# Editing an antibody Fv against a ribosomal L7Ae family protein

A phenylalanine in a loop near the target's N-terminus marked this site, forming a hydrophobic patch with a second phenylalanine and a leucine from the strands. The target was a ribosomal L7Ae/L30e/S12e/Gadd45 family protein from Sporomusaceae, possibly one domain of it. All complexes were predicted, and effects on binding were computed from them rather than measured.

Target sequence: MKPDAFKVSRKVVGIKQVSKAVERGEAVTVFVAADAEPRLVQGLLALLEKHNVPLDESATMQELGRACGIEVGASAVALLRDM

Starting Fv: VH: EVQLQQSGPELVQPGASVKISCKTSGYNFKFYPMHWVKQSHGKSLEWIGGISNFFDSISYKQSFKDKATLTVDKSSSTAYMELNSLTSEDSAVYYCATGRFDYWGQGTLVTVSA VL: DILLTQSPAILSVSPGERVSFSCRASQSIDVYLHWFQQRINGSPRLLIEYADFLASGIPSRFSGSGSGTDFTLTINSVESEDIADYYCQQKRGRLYTFGSGTKLEIK

Modelled complex:
């Protein structure tokens, strides 16, 4: 995965922020780390199915963090619709 | 409606290669990963690998790493799997499936004749 | 690798009976277990995600339960269209594993 893959995208990072974006209908797609703790992401995964939001689970927390241009891992990222 | 249409059955000789296609419609191909699954006659399903169409990244089960090559053509919303150096053990039905395994192709029978 | 063991290999029941399918994981997979149906000559069909979440379009007679290492798929009242093979799948991390399968037969 290329570093900063999300650099020009409107996005939110973190399970809570991603969940809010999904509930508000703002998420175009969601990325959930393949190595995230299942209990931490279980609620988000169910929400994605309920709202029929695209999901990609192929990246690790480290890879998602790098894609966002941060030095820590990320459990979830949502790309947001343009306003 | 979401559809995954696979190429037709293949009868091939040992040592040959085959390339199976999976043409998709009814969803945004870019945002969904694609997976490939093998099912030998009378046996369970076996995950081969998957590709993230957004990240252009590929994962393989270790046992398939030297057997299968996954590619995509985003302009035609089509995924491909090439199997090389075929043996009778590669005779199976091969499926494509979306990243949540909620939509599957119809399967492609590959028969490797002696 | 996580091994998924399904038992029994074959279930034979009468129409209208309640049937349960067992899937055991070699180590805890929390709730990251999914169930699939495959009718003869058909493609796999997603039934249950995350142990107990019924997939879109699946009849309510299907349900799932379990967490950790022991999981169950239940058909409350079996219908003739339920004749199929049933598979569990683990999809946690980057490795995907399918169980050995259970064949459902109707007497």
């Amino acid at each position: 995965m290329k570093p900063d893959a999300f650099k020009v995208s409107r996005k939110v990072v973190g399970i809570k922020q991603v969940s809010k974006a999904v509930e508000r209908g703002e998420a175009v797609t969601v990325f959930v780390a393949a190595d995230a703790e299942p209990r931490l992401v279980q609620g988000l995964l169910a929400l994605l199915e309920k709202h029929n939001v695209p999901l990609d689970e192929s990246a690790t927390m480290q890879e998602l963090g790098r894609a966002c241009g941060i030095e820590v891992g990320a459990s979830a990222v949502a790309l947001l619709r343009d306003m | 409606e979401v559809q995954l249409q696979q190429s037709g059955p293949e009868l091939v000789q040992p040592g040959a290669s085959v390339k199976i296609s999976c043409k998709t419609s009814g969803y945004n191909f870019k945002f969904y990963p694609m997976h490939w699954v093998k099912q030998s006659h009378g046996k369970s399903l076996e995950w081969i690998g998957g590709i993230s169409n957004f990240f252009d990244s590929i994962s393989y089960k270790q046992s398939f790493k030297d057997k299968a090559t996954l590619t995509v053509d985003k302009s035609s919303s089509t995924a491909y799997m090439e199997l090389n150096s075929l043996t009778s053990e590669d005779s199976a039905v091969y499926y494509c499936a979306t990243g949540r395994f909620d939509y599957w192709g119809q399967g492609t029978l590959v028969t490797v004749s002696a | 690798d996580i091994l998924l063991t399904q038992s029994p290999a074959i279930l034979s029941v009468s129409p209208g009976e309640r049937v349960s399918f067992s899937c055991r994981a070699s180590q805890s997979i929390d709730v990251y277990l999914h169930w699939f149906q495959q009718r003869i000559n058909g493609s796999p069909r997603l039934l249950i995600e995350y142990a107990d979440f019924l997939a879109s379009g699946i009849p309510s007679r299907f349900s799932g339960s379990g967490s950790g290492t022991d999981f169950t798929l239940t058909i409350n009242s079996v219908e003739s269209e339920d004749i199929a093979d049933y598979y569990c799948q683990q999809k946690r991390g980057r490795l995907y594993t399918f169980g050995s399968g259970t064949k459902l037969e109707i007497k």

HC and LC denote the binder's heavy and light chains, each numbered sequentially rather than by an antibody scheme. Every design was built on and compared with the reference, the best design so far.

## Design 1: HC Y32F

HC Tyr32, in CDR-H1, rested against target Pro54. With phenylalanine there, the design ranked worse and was set aside. No reliable pose emerged, and the old contact did not explain why removing a hydroxyl mattered.

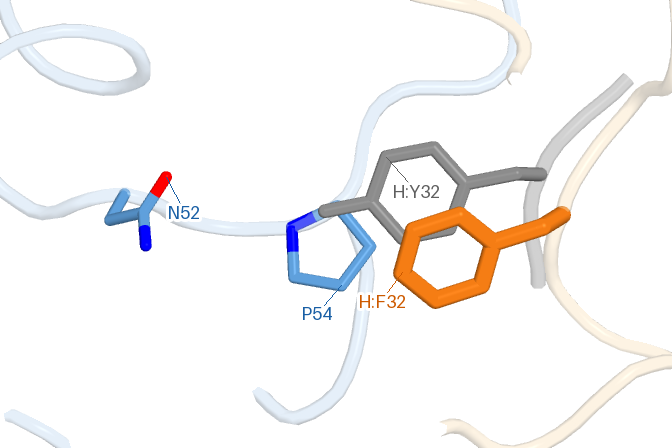
HC Y32F is shown near target Asn52 and Pro54, with the old side chain gray, the new one orange and target residues blue. Here and below, any dashes link polar atoms that lie close in one sampled model; the text counts only contacts that most of the models share.

## Design 2: LC G93S and R94P

In CDR-L3, LC Gly93 grazed target Ala34, while LC Arg94 hydrogen-bonded to the target Ser58 backbone and formed a salt bridge with target Glu63. Substituting serine and proline, respectively, lowered predicted affinity and left the pose uncertain. Proline could supply neither arginine interaction, a plausible cause, although the edits were not separated.

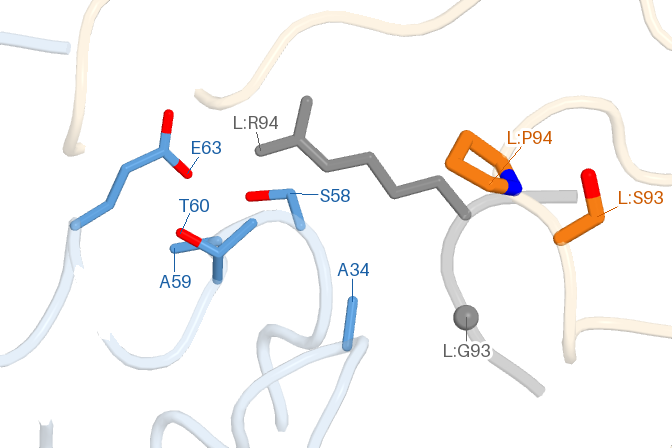
LC G93S and R94P appear with target Ala34, Ser58 and Glu63.

## Design 3: HC P33Q

Glutamine replaced HC Pro33, a CDR-H1 residue lying against target Asp56. The modelled interface improved, and this design became the reference.

HC Gln33 kept that contact, reached target Ser58 and hydrogen-bonded to the target Glu57 backbone. Its amide probably suited this exposed loop by offering a polar partner that proline lacked. Elsewhere, HC Arg100 gained packing against target Leu55, and the LC Ser56 backbone bonded to target Glu49.

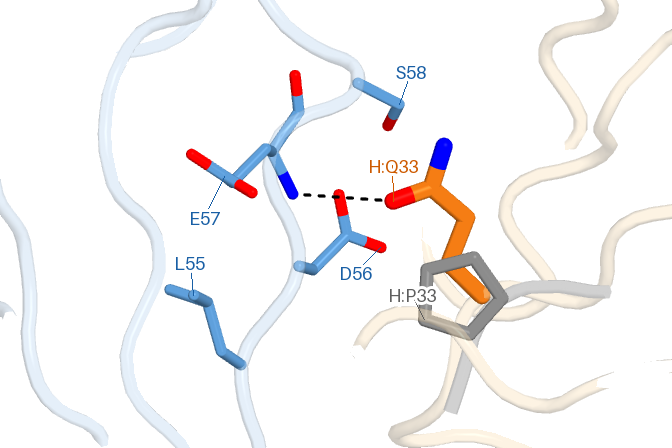
HC P33Q is drawn beside target Leu55, Asp56, Glu57 and Ser58.

## Design 4: HC F55Y

HC Phe55, in CDR-H2, sat among target Met1, Phe6, Phe31, Ala59 and Leu64. The tyrosine variant ranked far worse and could not be placed with confidence. Burying a hydroxyl among these nonpolar side chains may have cost its hydrogen bonds to water without replacing them.

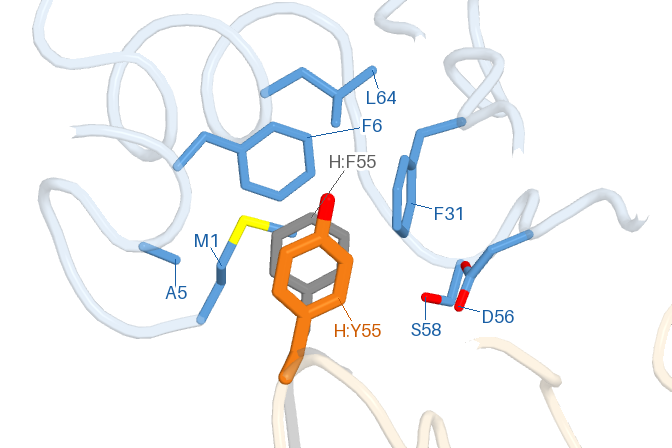
Target Met1, Phe6, Phe31 and Leu64 are shown around HC F55Y.

## Design 5: LC K91T and Y96L

Threonine replaced LC Lys91, which packed against target Glu57 and formed a salt bridge with it, and leucine replaced LC Tyr96, which only brushed that glutamate. With both CDR-L3 edits, predicted affinity was much lower. No dependable pose remained. Loss of the charge pair was a likely contributor, though removing the tyrosine could also have mattered.

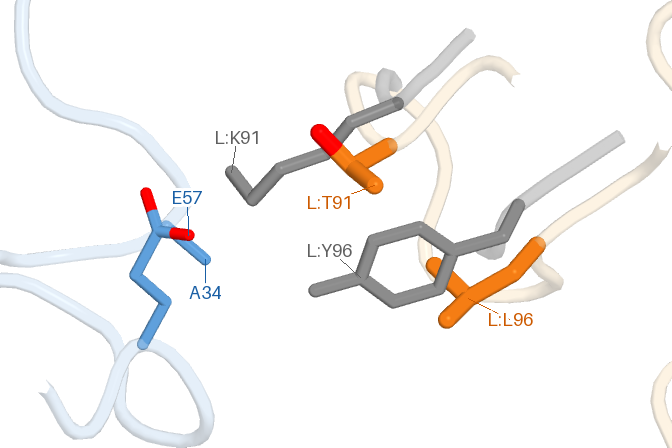
LC K91T and Y96L are shown with target Ala34 and Glu57.

## Design 6: HC Q33D

HC Gln33, which touched target Asp56 and Ser58 and bonded to the backbone between them, became aspartate. The design underperformed badly in silico, so glutamine stayed. Although the pose was unresolved, chemistry suggested a reason: aspartate was shorter, lacked a side-chain hydrogen-bond donor and brought negative charge toward target Asp56 and Glu57.

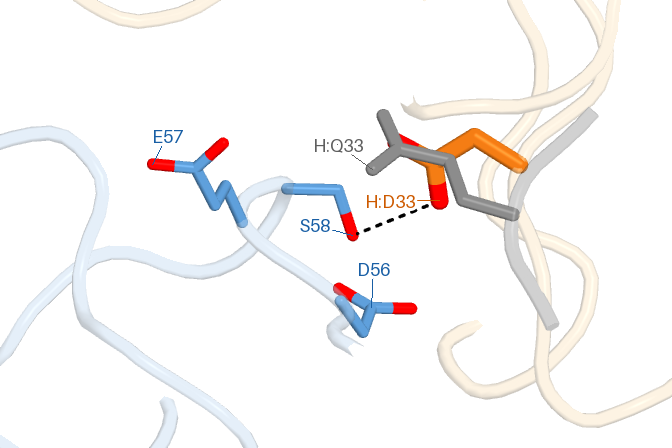
HC Q33D appears beside target Asp56, Glu57 and Ser58.

## Design 7: HC R100V

HC Arg100, in CDR-H3, hydrogen-bonded to the backbones of target Leu48 and Val53, paired with target Glu49 and leaned on target Leu55. With valine in its place, the modelled interface deteriorated sharply. No trustworthy pose was found, but a short nonpolar branch presumably could not replace arginine's reach, charge and donors.

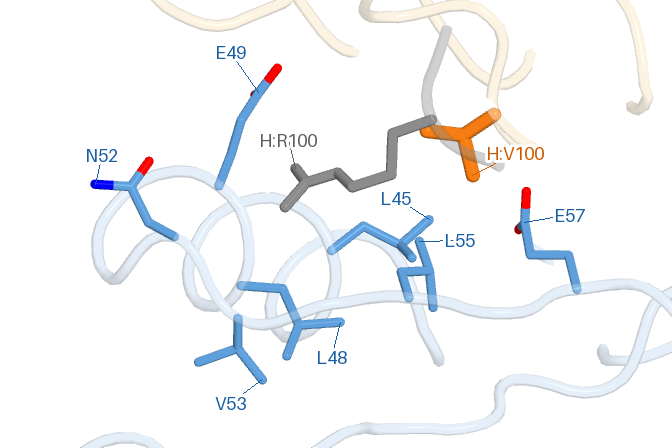
HC R100V is drawn with target Leu48, Glu49, Val53 and Leu55.

## Design 8: LC S56R

LC Ser56, in CDR-L2, used its backbone to hydrogen-bond to target Glu49. Arginine there left predicted affinity about the same, and serine was retained.

LC Arg56 preserved that bond, added one to the target Glu49 backbone and touched target Asn52. HC Phe55 also gained contact with target Ala5, but HC Asp102 came near the like-charged target Glu49. The gains and the repulsion may have offset each other.

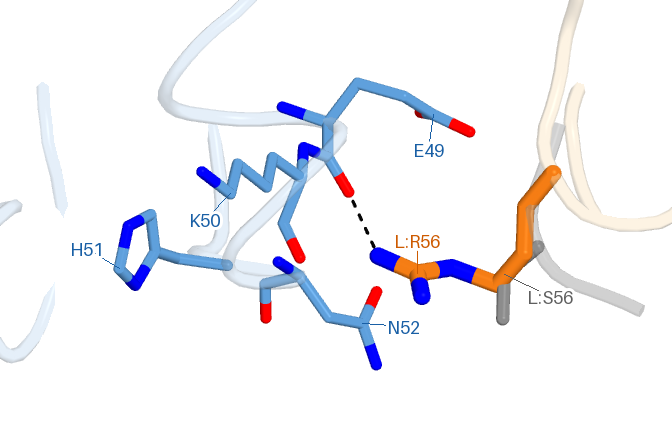
LC S56R is shown beside target Glu49 through Asn52.

## Design 9: HC D56S and LC G93D

Serine replaced HC Asp56, a CDR-H2 residue without a persistent target contact, and aspartate replaced LC Gly93, which skimmed target Ala34. The pair ranked worse. Neither new residue engaged the target steadily, although LC Arg94 gained packing against target Ala34. The contacts did not explain the decline.

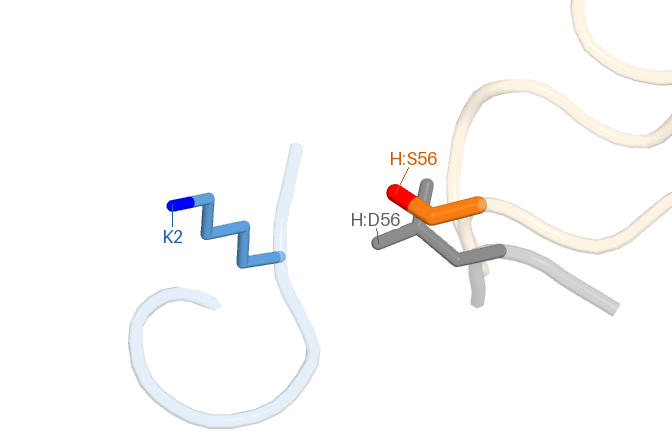
HC D56S is drawn with target Lys2.

## Design 10: HC F54L

HC Phe54, in CDR-H2, nestled against target Phe6, Phe31 and Leu79. Changing it to leucine made predicted affinity far lower and left no convincing pose. Since leucine was also hydrophobic, the patch probably favored the size and flat face of an aromatic ring at this position.

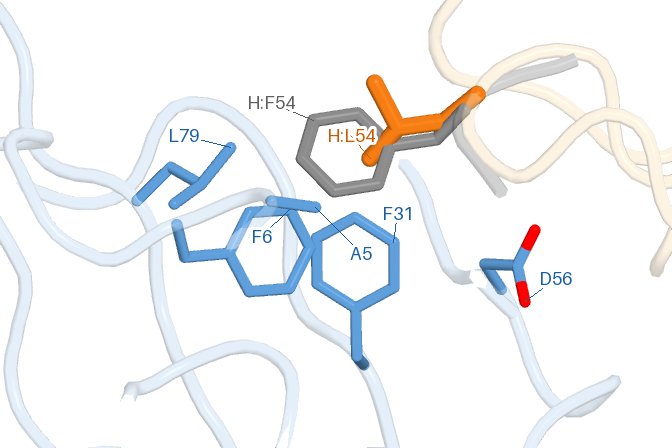
Target Phe6, Phe31 and Leu79 appear around HC F54L.

## Design 11: LC G93P

LC Gly93, in glancing contact with target Ala34, became proline. The design ranked about level with the reference, which was kept. LC Pro93 made no lasting target contact, suggesting that neither glycine's flexibility nor its light touch was essential.

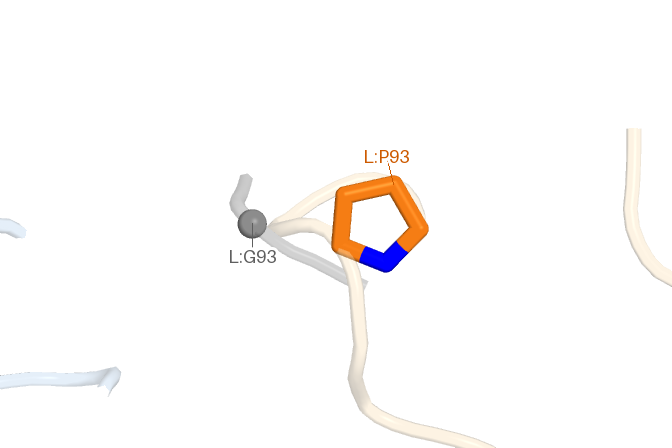
LC G93P is shown with the old binder laid onto the new pose and no target residue close enough to draw.

## Design 12: HC F54R and LC G93N

Arginine replaced HC Phe54, the ring against target Phe6, Phe31 and Leu79, while asparagine replaced LC Gly93 at the edge of target Ala34. This design ranked far worse, and its placement was uncertain. A charge in the hydrophobic patch seemed the likelier cause given design 10, but the asparagine's share was unknown.

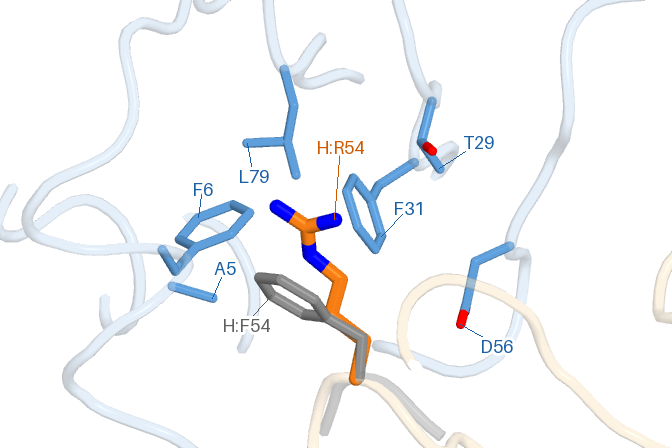
HC F54R appears near target Phe6, Phe31 and Leu79, with the variant laid onto the earlier design's pose.

## Design 13: HC F54N

HC Phe54, still against target Phe6, Phe31 and Leu79, was changed to asparagine alone. The modelled interface deteriorated. The Fv adopted a different pose, with HC Asn54 hydrogen-bonding to the backbones of target Ala34 and Ala36. The small amide apparently could not hold the hydrophobic patch, and the new arrangement did not make up the loss.

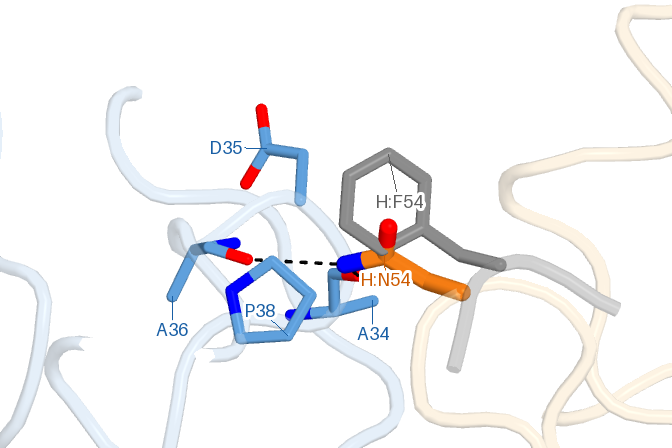
HC F54N is shown near target Ala34 and Ala36, with the old binder laid onto the new pose.

## Design 14: LC Y32R

LC Tyr32, in CDR-L1, lay against Pro38 in a target helix. The arginine variant outperformed the reference in silico and took its place.

LC Arg32 kept the proline contact and added a hydrogen bond to the target Ala36 backbone, probably benefiting from a long stem for packing and a tip rich in donors. LC Lys91 also gained a bond to the target Glu57 backbone. Target Glu49 lost its bond to the LC Ser56 backbone but was no longer close to LC Glu49, which may have eased repulsion.

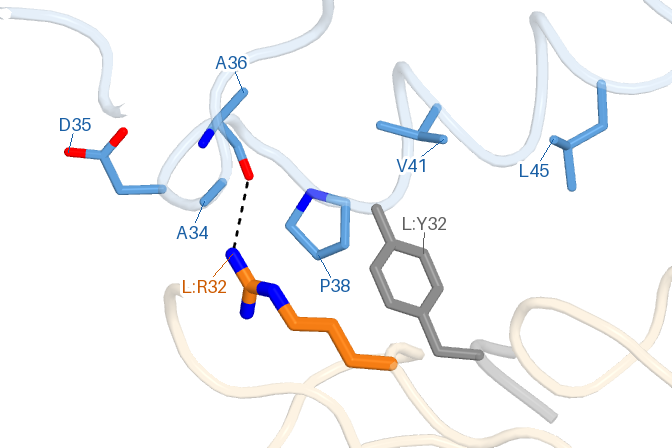
LC Y32R is drawn with target Ala36, Pro38, Val41 and Leu45.

## Design 15: LC D30N

LC Asp30, in CDR-L1, touched target Pro38 and formed a salt bridge with target Arg39, but also sat near the acidic target Glu37. Predicted affinity was lower with asparagine. LC Asn30 only grazed target Glu37 and Pro38, suggesting that the salt bridge and packing had outweighed the repulsion.

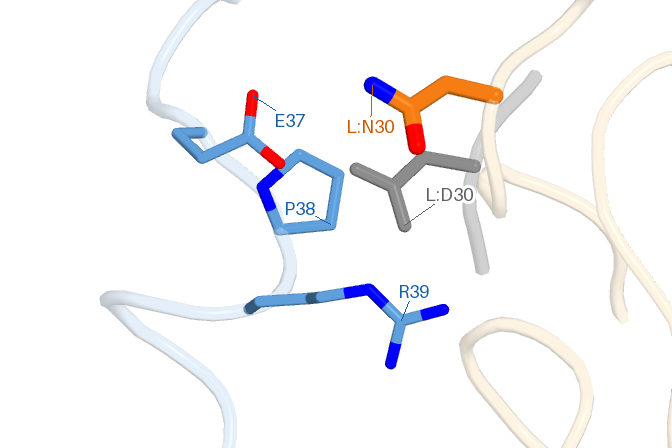
LC D30N appears beside target Glu37, Pro38 and Arg39.

## Design 16: HC F31K

Lysine replaced HC Phe31, a CDR-H1 residue covering target Val28, Thr29 and Pro54. The modelled interface deteriorated greatly. HC Lys31 made only faint contact with target Val28, Thr29 and Leu55. A flexible, charged chain was probably a poor substitute for a broad ring on this largely nonpolar surface.

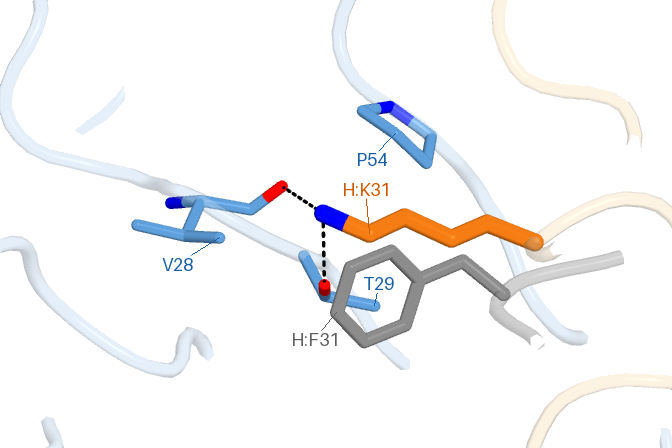
HC F31K is shown with target Val28, Thr29 and Pro54.

## Design 17: HC Y32L and F55L

Leucines replaced HC Tyr32, which touched target Pro54, and HC Phe55, which contacted target Met1, Ala5, Phe6, Phe31, Asp56 and Ala59. The design ranked better, and both edits were kept.

HC Leu55 still packed against target Met1, Phe6 and Phe31 and formed a backbone-to-backbone hydrogen bond with target Lys2. HC Leu32 had no stable target contact, but HC Tyr27 now met target Pro54 and bonded to the target Val28 backbone. HC Phe31 traded target Pro54 for Leu79. Smaller side chains may have let both loops settle differently, though neither edit could be credited alone.

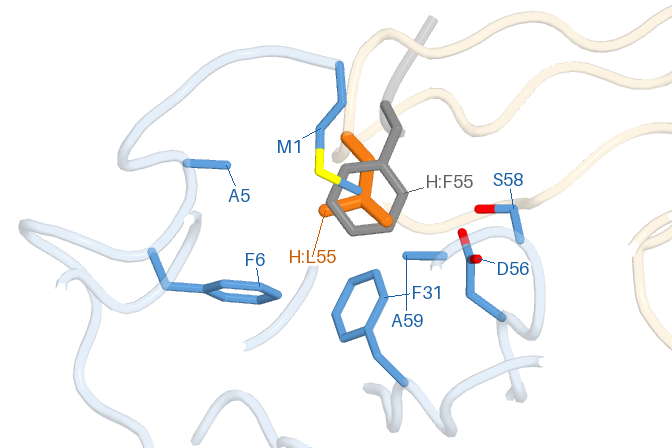
HC F55L is drawn among target Met1, Ala5, Phe6 and Phe31.

## The final design and what the target favored

Design 17 was the best overall, carrying HC Y32L, P33Q and F55L with LC Y32R. It ranked far better than the starting Fv, and its interface was predicted with confidence.

Final Fv: VH: EVQLQQSGPELVQPGASVKISCKTSGYNFKFLQMHWVKQSHGKSLEWIGGISNFLDSISYKQSFKDKATLTVDKSSSTAYMELNSLTSEDSAVYYCATGRFDYWGQGTLVTVSA VL: DILLTQSPAILSVSPGERVSFSCRASQSIDVRLHWFQQRINGSPRLLIEYADFLASGIPSRFSGSGSGTDFTLTINSVESEDIADYYCQQKRGRLYTFGSGTKLEIK

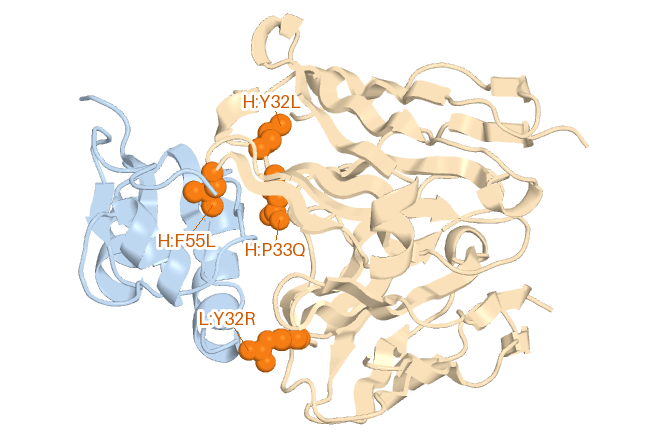
The whole final complex is shown with the target pale blue, the binder pale orange and side chains that differ from the start as orange spheres.

The predictions favored a hydrophobic core supplied by the heavy chain. HC position 54 did best with phenylalanine against target Phe6, Phe31 and Leu79, and HC position 31 with phenylalanine over target Val28 and Thr29. HC position 55 suited a nonpolar side chain, either phenylalanine or, alongside HC Leu32, leucine.

Around that core, they favored long hydrogen-bond donors that reached the target backbone: HC Gln33 at target Glu57 and LC Arg32 at target Ala36. They also favored complementary charge, with LC Asp30 facing target Arg39 and, on the weaker evidence of paired edits, LC Lys91 and Arg94 facing target Glu57 and Glu63. Arginine was strongly preferred to valine at HC position 100, although only its packing against target Leu55 persisted in the final model.

The changes to avoid, by these predictions, were adding polar or charged groups to the hydrophobic core, removing the HC Phe54 ring, placing an acid beside target Asp56 and Glu57, and giving up established salt bridges.